The target is a LysM peptidoglycan-binding domain-containing protein from a Chloroflexota bacterium, and the sequence used may be only one domain of it. The site spans two short helices and the neighboring loops, mixing aromatic, polar and charged side chains.

Target sequence: MPESNESHREYPKDQAATETATRTYTVESGDNLSAIAKQELGDANRWREIYELNKDLIGNNPDLIQPGMELKLPS

The starting design is a helical minibinder of 89 residues: SKEEEEELFEIGMEILFEVVDKYEGESDKIIAEKIIKELKKVFKTAKQVRSFIRRLRKIFGPDDEMEGYQKELIKGLKKYLKELEKKEQ

A model of the two together, with the target as the first chain:
Amino acid sequence: MPESNESHREYPKDQAATETATRTYTVESGDNLSAIAKQELGDANRWREIYELNKDLIGNNPDLIQPGMELKLPS
Amino acid sequence: SKEEEEELFEIGMEILFEVVDKYEGESDKIIAEKIIKELKKVFKTAKQVRSFIRRLRKIFGPDDEMEGYQKELIKGLKKYLKELEKKEQ
């Protein structure tokens, strides 16, 4: 029985079907993921969480964010 | 080629993610040292390291805004870059 690892058993999307609206941030010119994580989540090291949540939009490499992208933020 | 550089960057990012996950809970310095150890197995030239640093800055911001393992990682990569530049010149 795969208690498996984690990325899918508590997906925010499944819980976001509840009362909590998905919080988003619109990328501005000159932004980087680490700065967005510090500003919005209080911890620059959480940039990976933002990247993983938005990998379908951002693509394979985290340095590819573009102004105007609407990034979902983790809770 | 550009494709080779992109593949190498992807490998470097995979190493970064894997080491951070593996050494979760360790100090920033230890995490950075482990990342650099693995990167040295793959990034062998000054050009490769310089390119990786440039792209990391697009994720982390300028060096003086970096925190935690990001700061330690960039410091160590810059040291490795200088070593490679000496050997190549």

The target's helices present Leu33, Ser34, Trp47, Arg48 and Tyr51, while its loops supply Asn32 and the stretch from Gly59 to Ile65. All structures and binding outcomes here are predicted, not measured. Each trial mutates the parent sequence, meaning the best binder so far. Residues belong to the binder unless marked as the target's.

## Trial 1: Arg54, Arg57 and Gln70

The mutations are Arg54 to Met, Arg57 to Tyr and Gln70 to Ala. Of the original residues, only Gln70 has a steady contact, a hydrogen bond to target Ser34. Once these are in place, the binder is predicted to bind about as before, so the parent stays. None of the new residues engages the target, but Asp28 and the Tyr69 backbone gain hydrogen bonds to target Asn45, perhaps offsetting the lost bond.

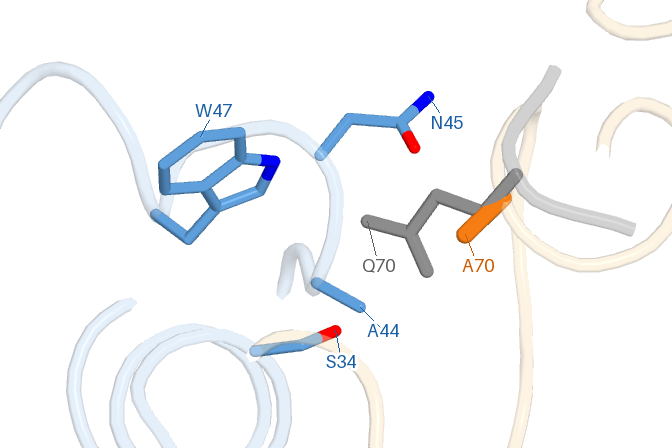
Gln70 to Ala, with the old side chain gray, the new one orange, and target Ser34, Ala44, Asn45 and Trp47 blue. Throughout, dashed lines are the polar contacts of just the one model drawn; the text goes by what most predictions agree on, which may be fewer bonds.

## Trial 2: Phe17, Ala32 and Gln70

This trial changes Phe17 to Tyr, Ala32 to Gly and Gln70 to Met. Phe17 lies against target Trp47 and Arg48, Gln70 bonds to target Ser34, and Ala32 has no lasting contact. The variant is classed as strongly lowering predicted affinity and is dropped. No reliable complex emerges, and the loss cannot be assigned to one mutation.

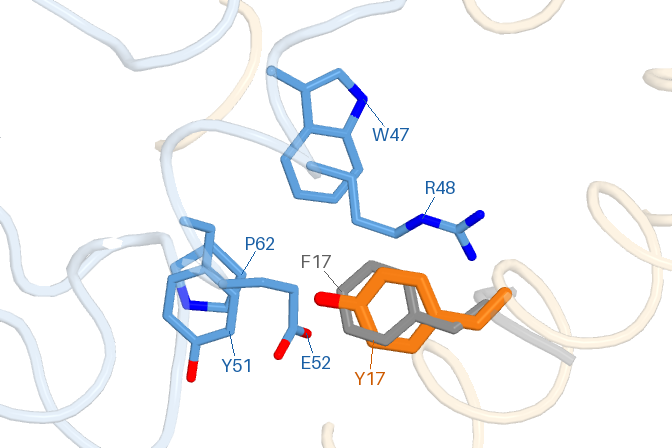
Phe17 to Tyr beside target Trp47, Arg48 and Tyr51.

## Trial 3: Phe17, Gly68 and Tyr69

Phe17 to Glu is combined with Gly68 to His and Tyr69 to His. Besides the Phe17 contacts, this involves Tyr69's packing against target Asn45; Gly68 has no steady partner. When these are introduced, the modelled complex is far weaker, and the parent is kept. The binding geometry is uncertain, but a carboxylate is plausibly a poor substitute for a ring beside target Trp47.

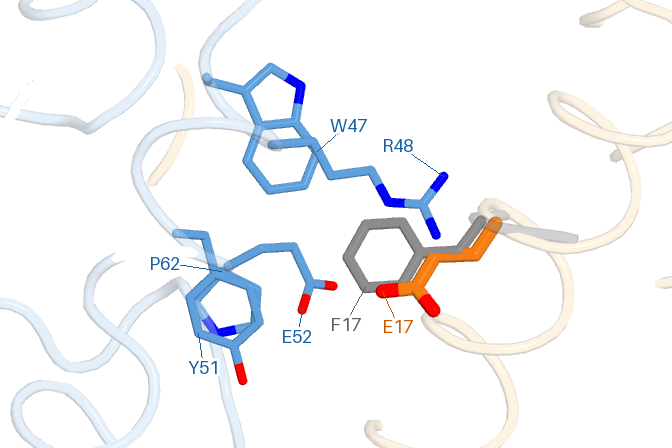
Phe17 to Glu, overlaid on the parent's pose, with target Trp47, Arg48 and Tyr51.

## Trial 4: Glu10, Phe17 and Phe60

The mutations are Glu10 to Arg, Phe17 to Leu and Phe60 to Val. Glu10 grazes target Asn60 and Asn61, and both phenylalanines meet target Trp47. Benchmarked against the parent, the variant ranks far lower for predicted binding and is discarded. It cannot be placed with confidence, possibly because the smaller side chains cover the tryptophan poorly.

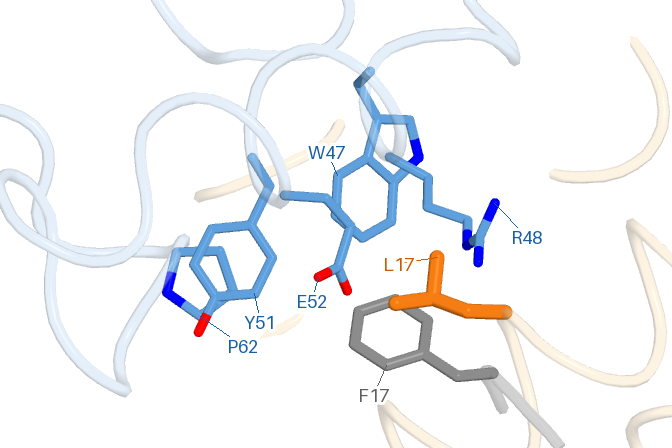
Phe17 to Leu near target Trp47, Arg48 and Tyr51.

## Trial 5: Phe17

Phe17 to Asp alone replaces the ring resting on target Trp47 and Arg48. With this change, the binder is expected to bind far more loosely, and the parent stands. No dependable structure results. Although aspartate could in principle pair with arginine, that attraction apparently cannot replace broad nonpolar packing.

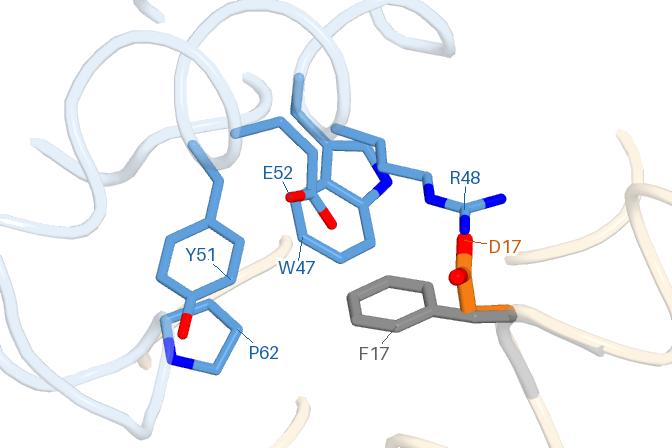
Phe17 to Asp, overlaid on the parent's pose, with target Trp47, Arg48 and Tyr51.

## Trial 6: Phe17, Asp21 and Glu67

Phe17 to His comes with Asp21 to Tyr and Glu67 to Gln. Phe17 packs against target Arg48, with which Asp21 forms a salt bridge, while Glu67 pairs with target Lys38. The variant is predicted to be affinity-lowering and is set aside. All three positions lose their contacts and the binder shifts. New salt bridges, from Glu10 to target Lys55 and Arg54 to target Asp63, seem insufficient compensation.

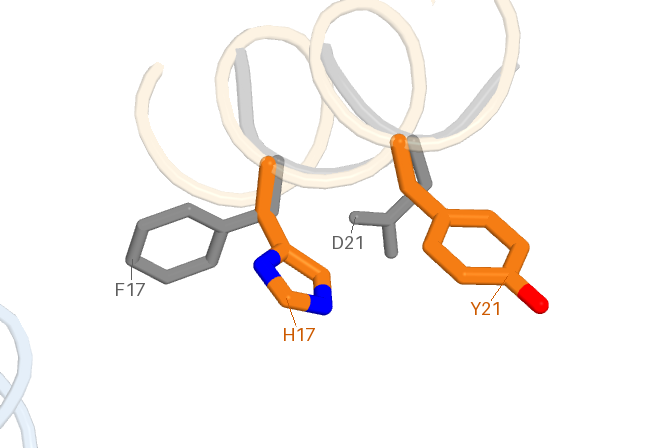
Phe17 to His and Asp21 to Tyr, with the old binder overlaid on the new pose and no target residue near enough to draw.

## Trial 7: Asp21

Asp21 to Leu replaces an acid paired with target Arg48. When it is introduced, the computed complex is far weaker, so Asp21 stays. Leucine makes no steady contact, and this single mutation suggests that the salt bridge contributes substantially.

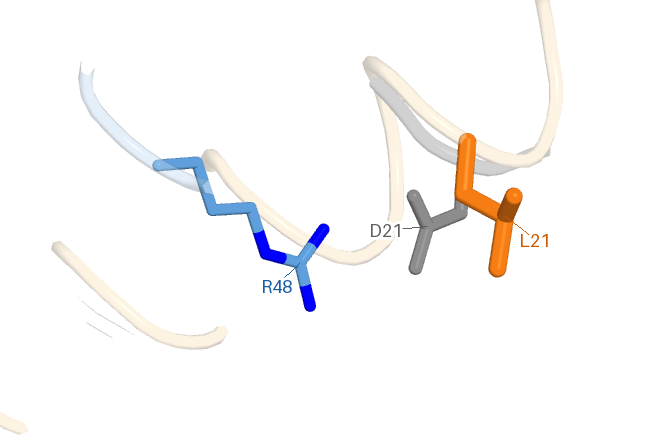
Asp21 to Leu beside target Arg48.

## Trial 8: Leu73

Leu73 to Phe alters a fourth-helix residue with no regular target contact. Compared with the parent, the variant ranks about equally for predicted binding and is not retained. Phenylalanine does not engage the target either, which probably explains the indifference.

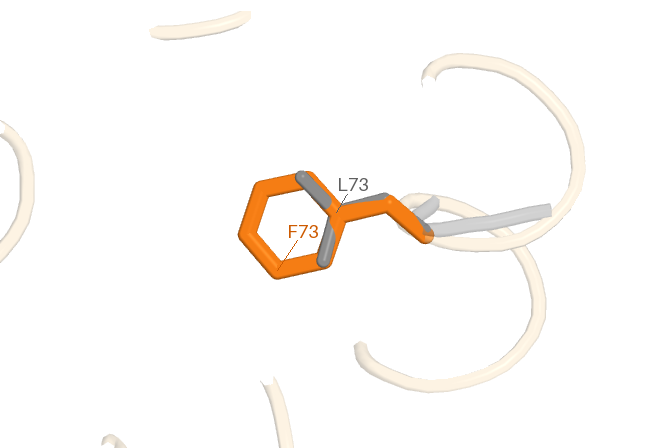
Leu73 to Phe, with no target residue near enough to draw.

## Trial 9: Glu6, Leu16 and Phe60

The mutations are Glu6 to Arg, Leu16 to Phe and Phe60 to Ala. Glu6 hydrogen-bonds to target Asn61; Leu16 brushes target Trp47, and Phe60 rests against it. With these in place, the binder is predicted to bind much as before, and the parent remains. In a shifted pose, Phe16 and Ala60 both meet target Trp47, while Arg6 only skims the target loop. The ring gained at position 16 may compensate for the one lost at 60.

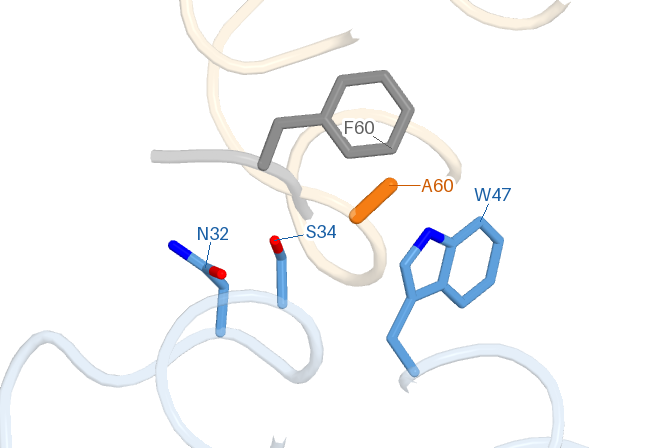
Phe60 to Ala with target Asn32, Ser34 and Trp47.

## Trial 10: Phe17

Phe17 to Arg changes only the side chain lying on target Trp47 and Arg48. The variant is predicted to be sharply affinity-lowering and is rejected. No trustworthy arrangement is found. Lost ring packing is a likely cause, as with aspartate, perhaps compounded by repulsion from target Arg48.

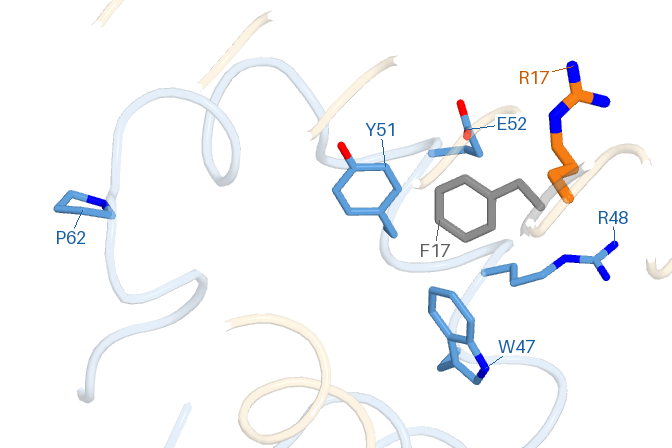
Phe17 to Arg near target Trp47, Arg48 and Tyr51.

## Trial 11: Glu6, Phe9 and Arg55

This trial changes Glu6 to His, Phe9 to Leu and Arg55 to Pro. Glu6 bonds to target Asn61, Arg55 pairs with target Asp63, and Phe9 touches both partners. When the mutations are introduced, the predicted complex is about as tight, and the parent is kept. The binder shifts, with His6 bonding to the backbone of target Gly59 and Pro55 meeting target Leu64. Arg54 takes over the salt bridge, suggesting that this loop accepts alternative contacts.

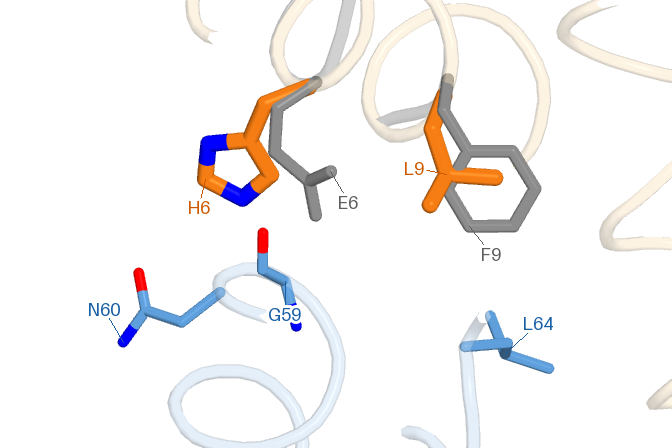
Phe9 to Leu and Glu6 to His, with the old binder overlaid on the new pose, near target Gly59, Asn60 and Leu64.

## Trial 12: Gly61

Gly61 to Lys alters a loop residue that lightly touches target Asn32. Against the parent, the variant ranks far lower for predicted binding and is dropped. Its placement is unresolved; the loop may depend on glycine's small size or backbone freedom.

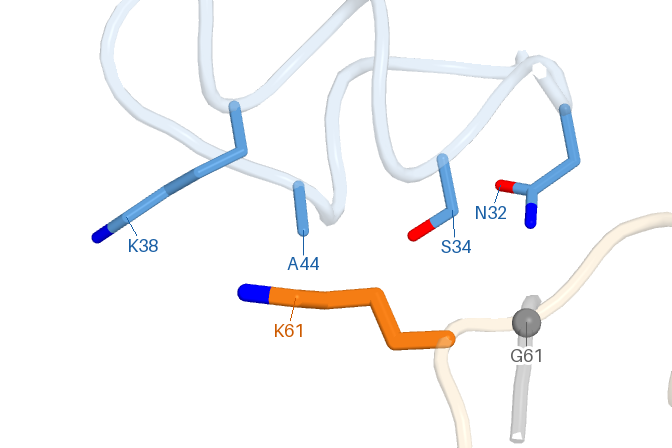
Gly61 to Lys with target Asn32, Ser34, Lys38 and Ala44.

## Trial 13: Val20

Val20 to Glu changes a first-helix residue lacking any steady target contact. Once it is made, the binder is predicted to bind more tightly, and this variant becomes the parent sequence. Glu20 forms a salt bridge with target Arg48. The longer, acidic side chain probably helps by joining Asp21 at a guanidinium group that can accommodate both.

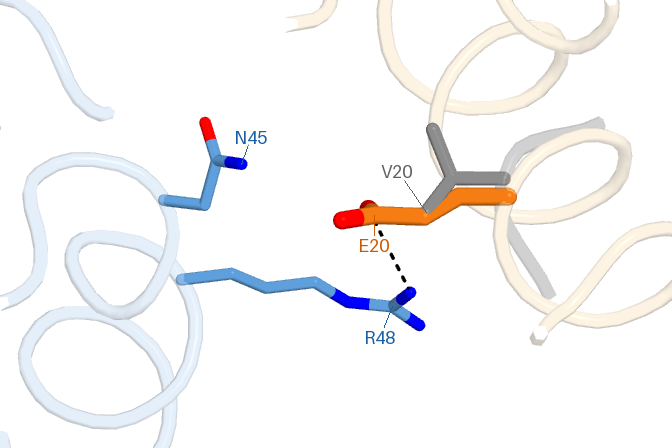
Val20 to Glu beside target Asn45 and Arg48.

## Trial 14: Phe9, Glu20 and Ile59

The mutations are Phe9 to Asp, Glu20 to Ile and Ile59 to Arg. Phe9 lies on target Asn61 and Pro62, Glu20 pairs with target Arg48, and Ile59 nestles among target Trp47, Pro62 and Asp63. The variant is classed as greatly lowering predicted affinity and is discarded. No reliable pose remains. Removing a salt bridge and charging two packing positions could each contribute.

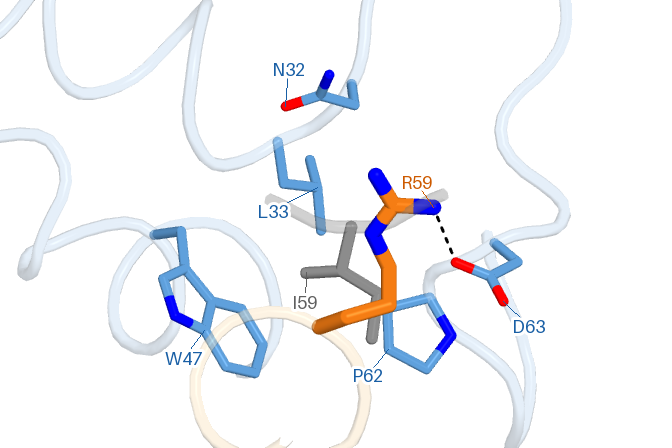
Ile59 to Arg with target Leu33, Trp47, Pro62 and Asp63.

## Trial 15: Glu6, Gln70 and Lys87

This trial changes Glu6 to Gln, Gln70 to Ala and Lys87 to Ala. Glu6 bonds to target Asn61, and Gln70 to target Ser34 and the backbone of target Ala44; Lys87 has no steady partner. When these are introduced, the modelled complex is tighter, and all three are carried forward. Gln6 keeps the bond to target Asn61 and Arg55 gains one, while neither alanine engages the target. These contacts do not clearly explain the gain.

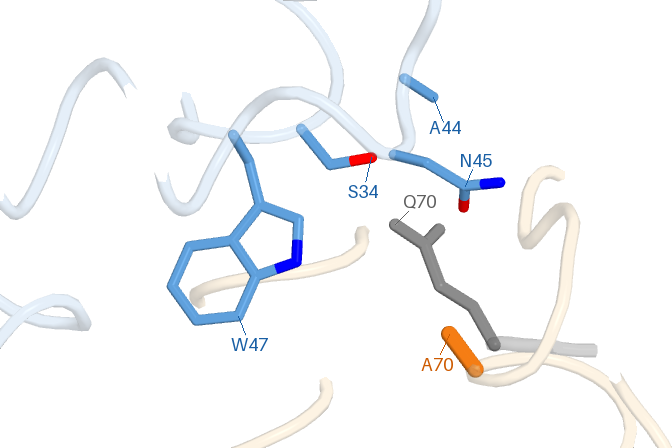
Gln70 to Ala near target Ser34, Ala44, Asn45 and Trp47.

## Trial 16: Glu10, Arg55 and Lys58

The mutations are Glu10 to Gln, Arg55 to Thr and Lys58 to Leu. Glu10 touches target Asn60, Arg55 bonds to target Asn61 and Asp63, and Lys58 lies against that same aspartate. Benchmarked against the parent, the variant ranks higher for predicted binding and replaces it.

In a shifted pose, Gln10 hydrogen-bonds to target Asn60 and the backbone of target Gly59, and Thr55 to the backbone of target Pro62. Leu58 packs against target Asp63 and Leu64 and shares a backbone hydrogen bond with target Leu33. Together, these contacts appear to outweigh the lost salt bridge of Arg55.

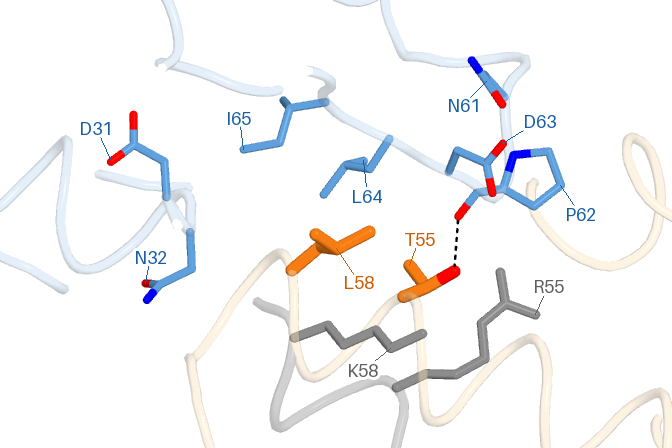
Lys58 to Leu and Arg55 to Thr with target Asn61, Pro62, Asp63 and Leu64.

## Trial 17: Gln6, Gln10 and Gly61

This trial changes Gln6 to Val, Gln10 to Leu and Gly61 to Thr. Gln6 grazes target Asn60 and Pro62, Gln10 bonds to target Gly59 and Asn60, and Gly61 brushes target Asn32. With these in place, the binder is expected to bind more loosely, so the parent stays. Val6 and Leu10 pack against the target loop, and Thr61 gains a backbone hydrogen bond to target Ser34. Losing Gln10's hydrogen bonds or the glycine may cost more than these contacts return.

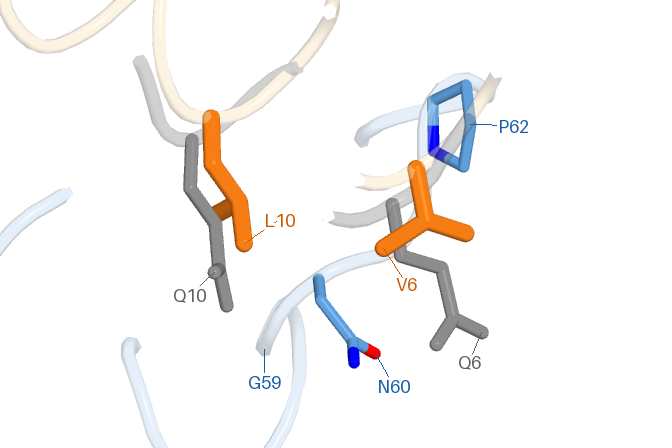
Gln10 to Leu and Gln6 to Val near target Gly59, Asn60 and Pro62.

## The final design

The best design comes from trial 16 and ranks far above the start for predicted binding. It carries Glu6 to Gln, Glu10 to Gln, Val20 to Glu, Arg55 to Thr, Lys58 to Leu, Gln70 to Ala and Lys87 to Ala.

Final sequence: SKEEEQELFQIGMEILFEVEDKYEGESDKIIAEKIIKELKKVFKTAKQVRSFIRTLRLIFGPDDEMEGYAKELIKGLKKYLKELEKAEQ

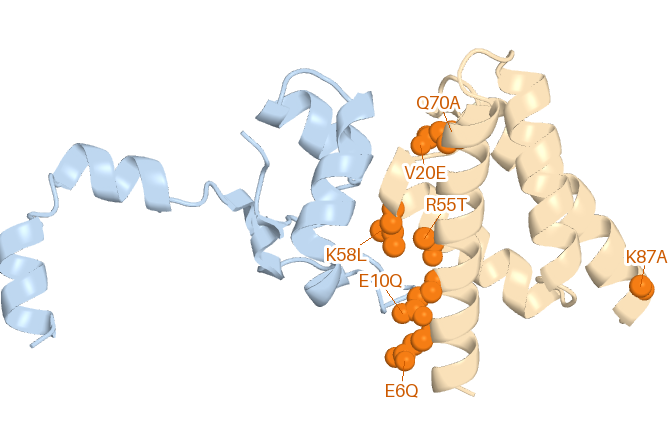
The final complex, with the target pale blue, the binder pale orange and side chains that differ from the start as orange spheres.

The predictions favor a nonpolar cluster around target Trp47, formed by Met13, Leu16, Phe17, Ile59 and Phe60, beside acids at positions 20 and 21 that pair with target Arg48. Along the target loop from Gly59 to Leu64, they favor a combination of hydrophobic packing from Phe9 and Leu58 and neutral hydrogen bonding from Gln10 and Thr55. The backbone at positions 58 and 59 adds hydrogen bonds to target Leu33 and Ser34, while positions 6, 70 and 73 appear more permissive.

The changes to avoid, on these predictions, are removing the acid at position 21, enlarging Gly61 and replacing Phe17, especially with a charged residue. Every variant lacking that phenylalanine is predicted to bind less well.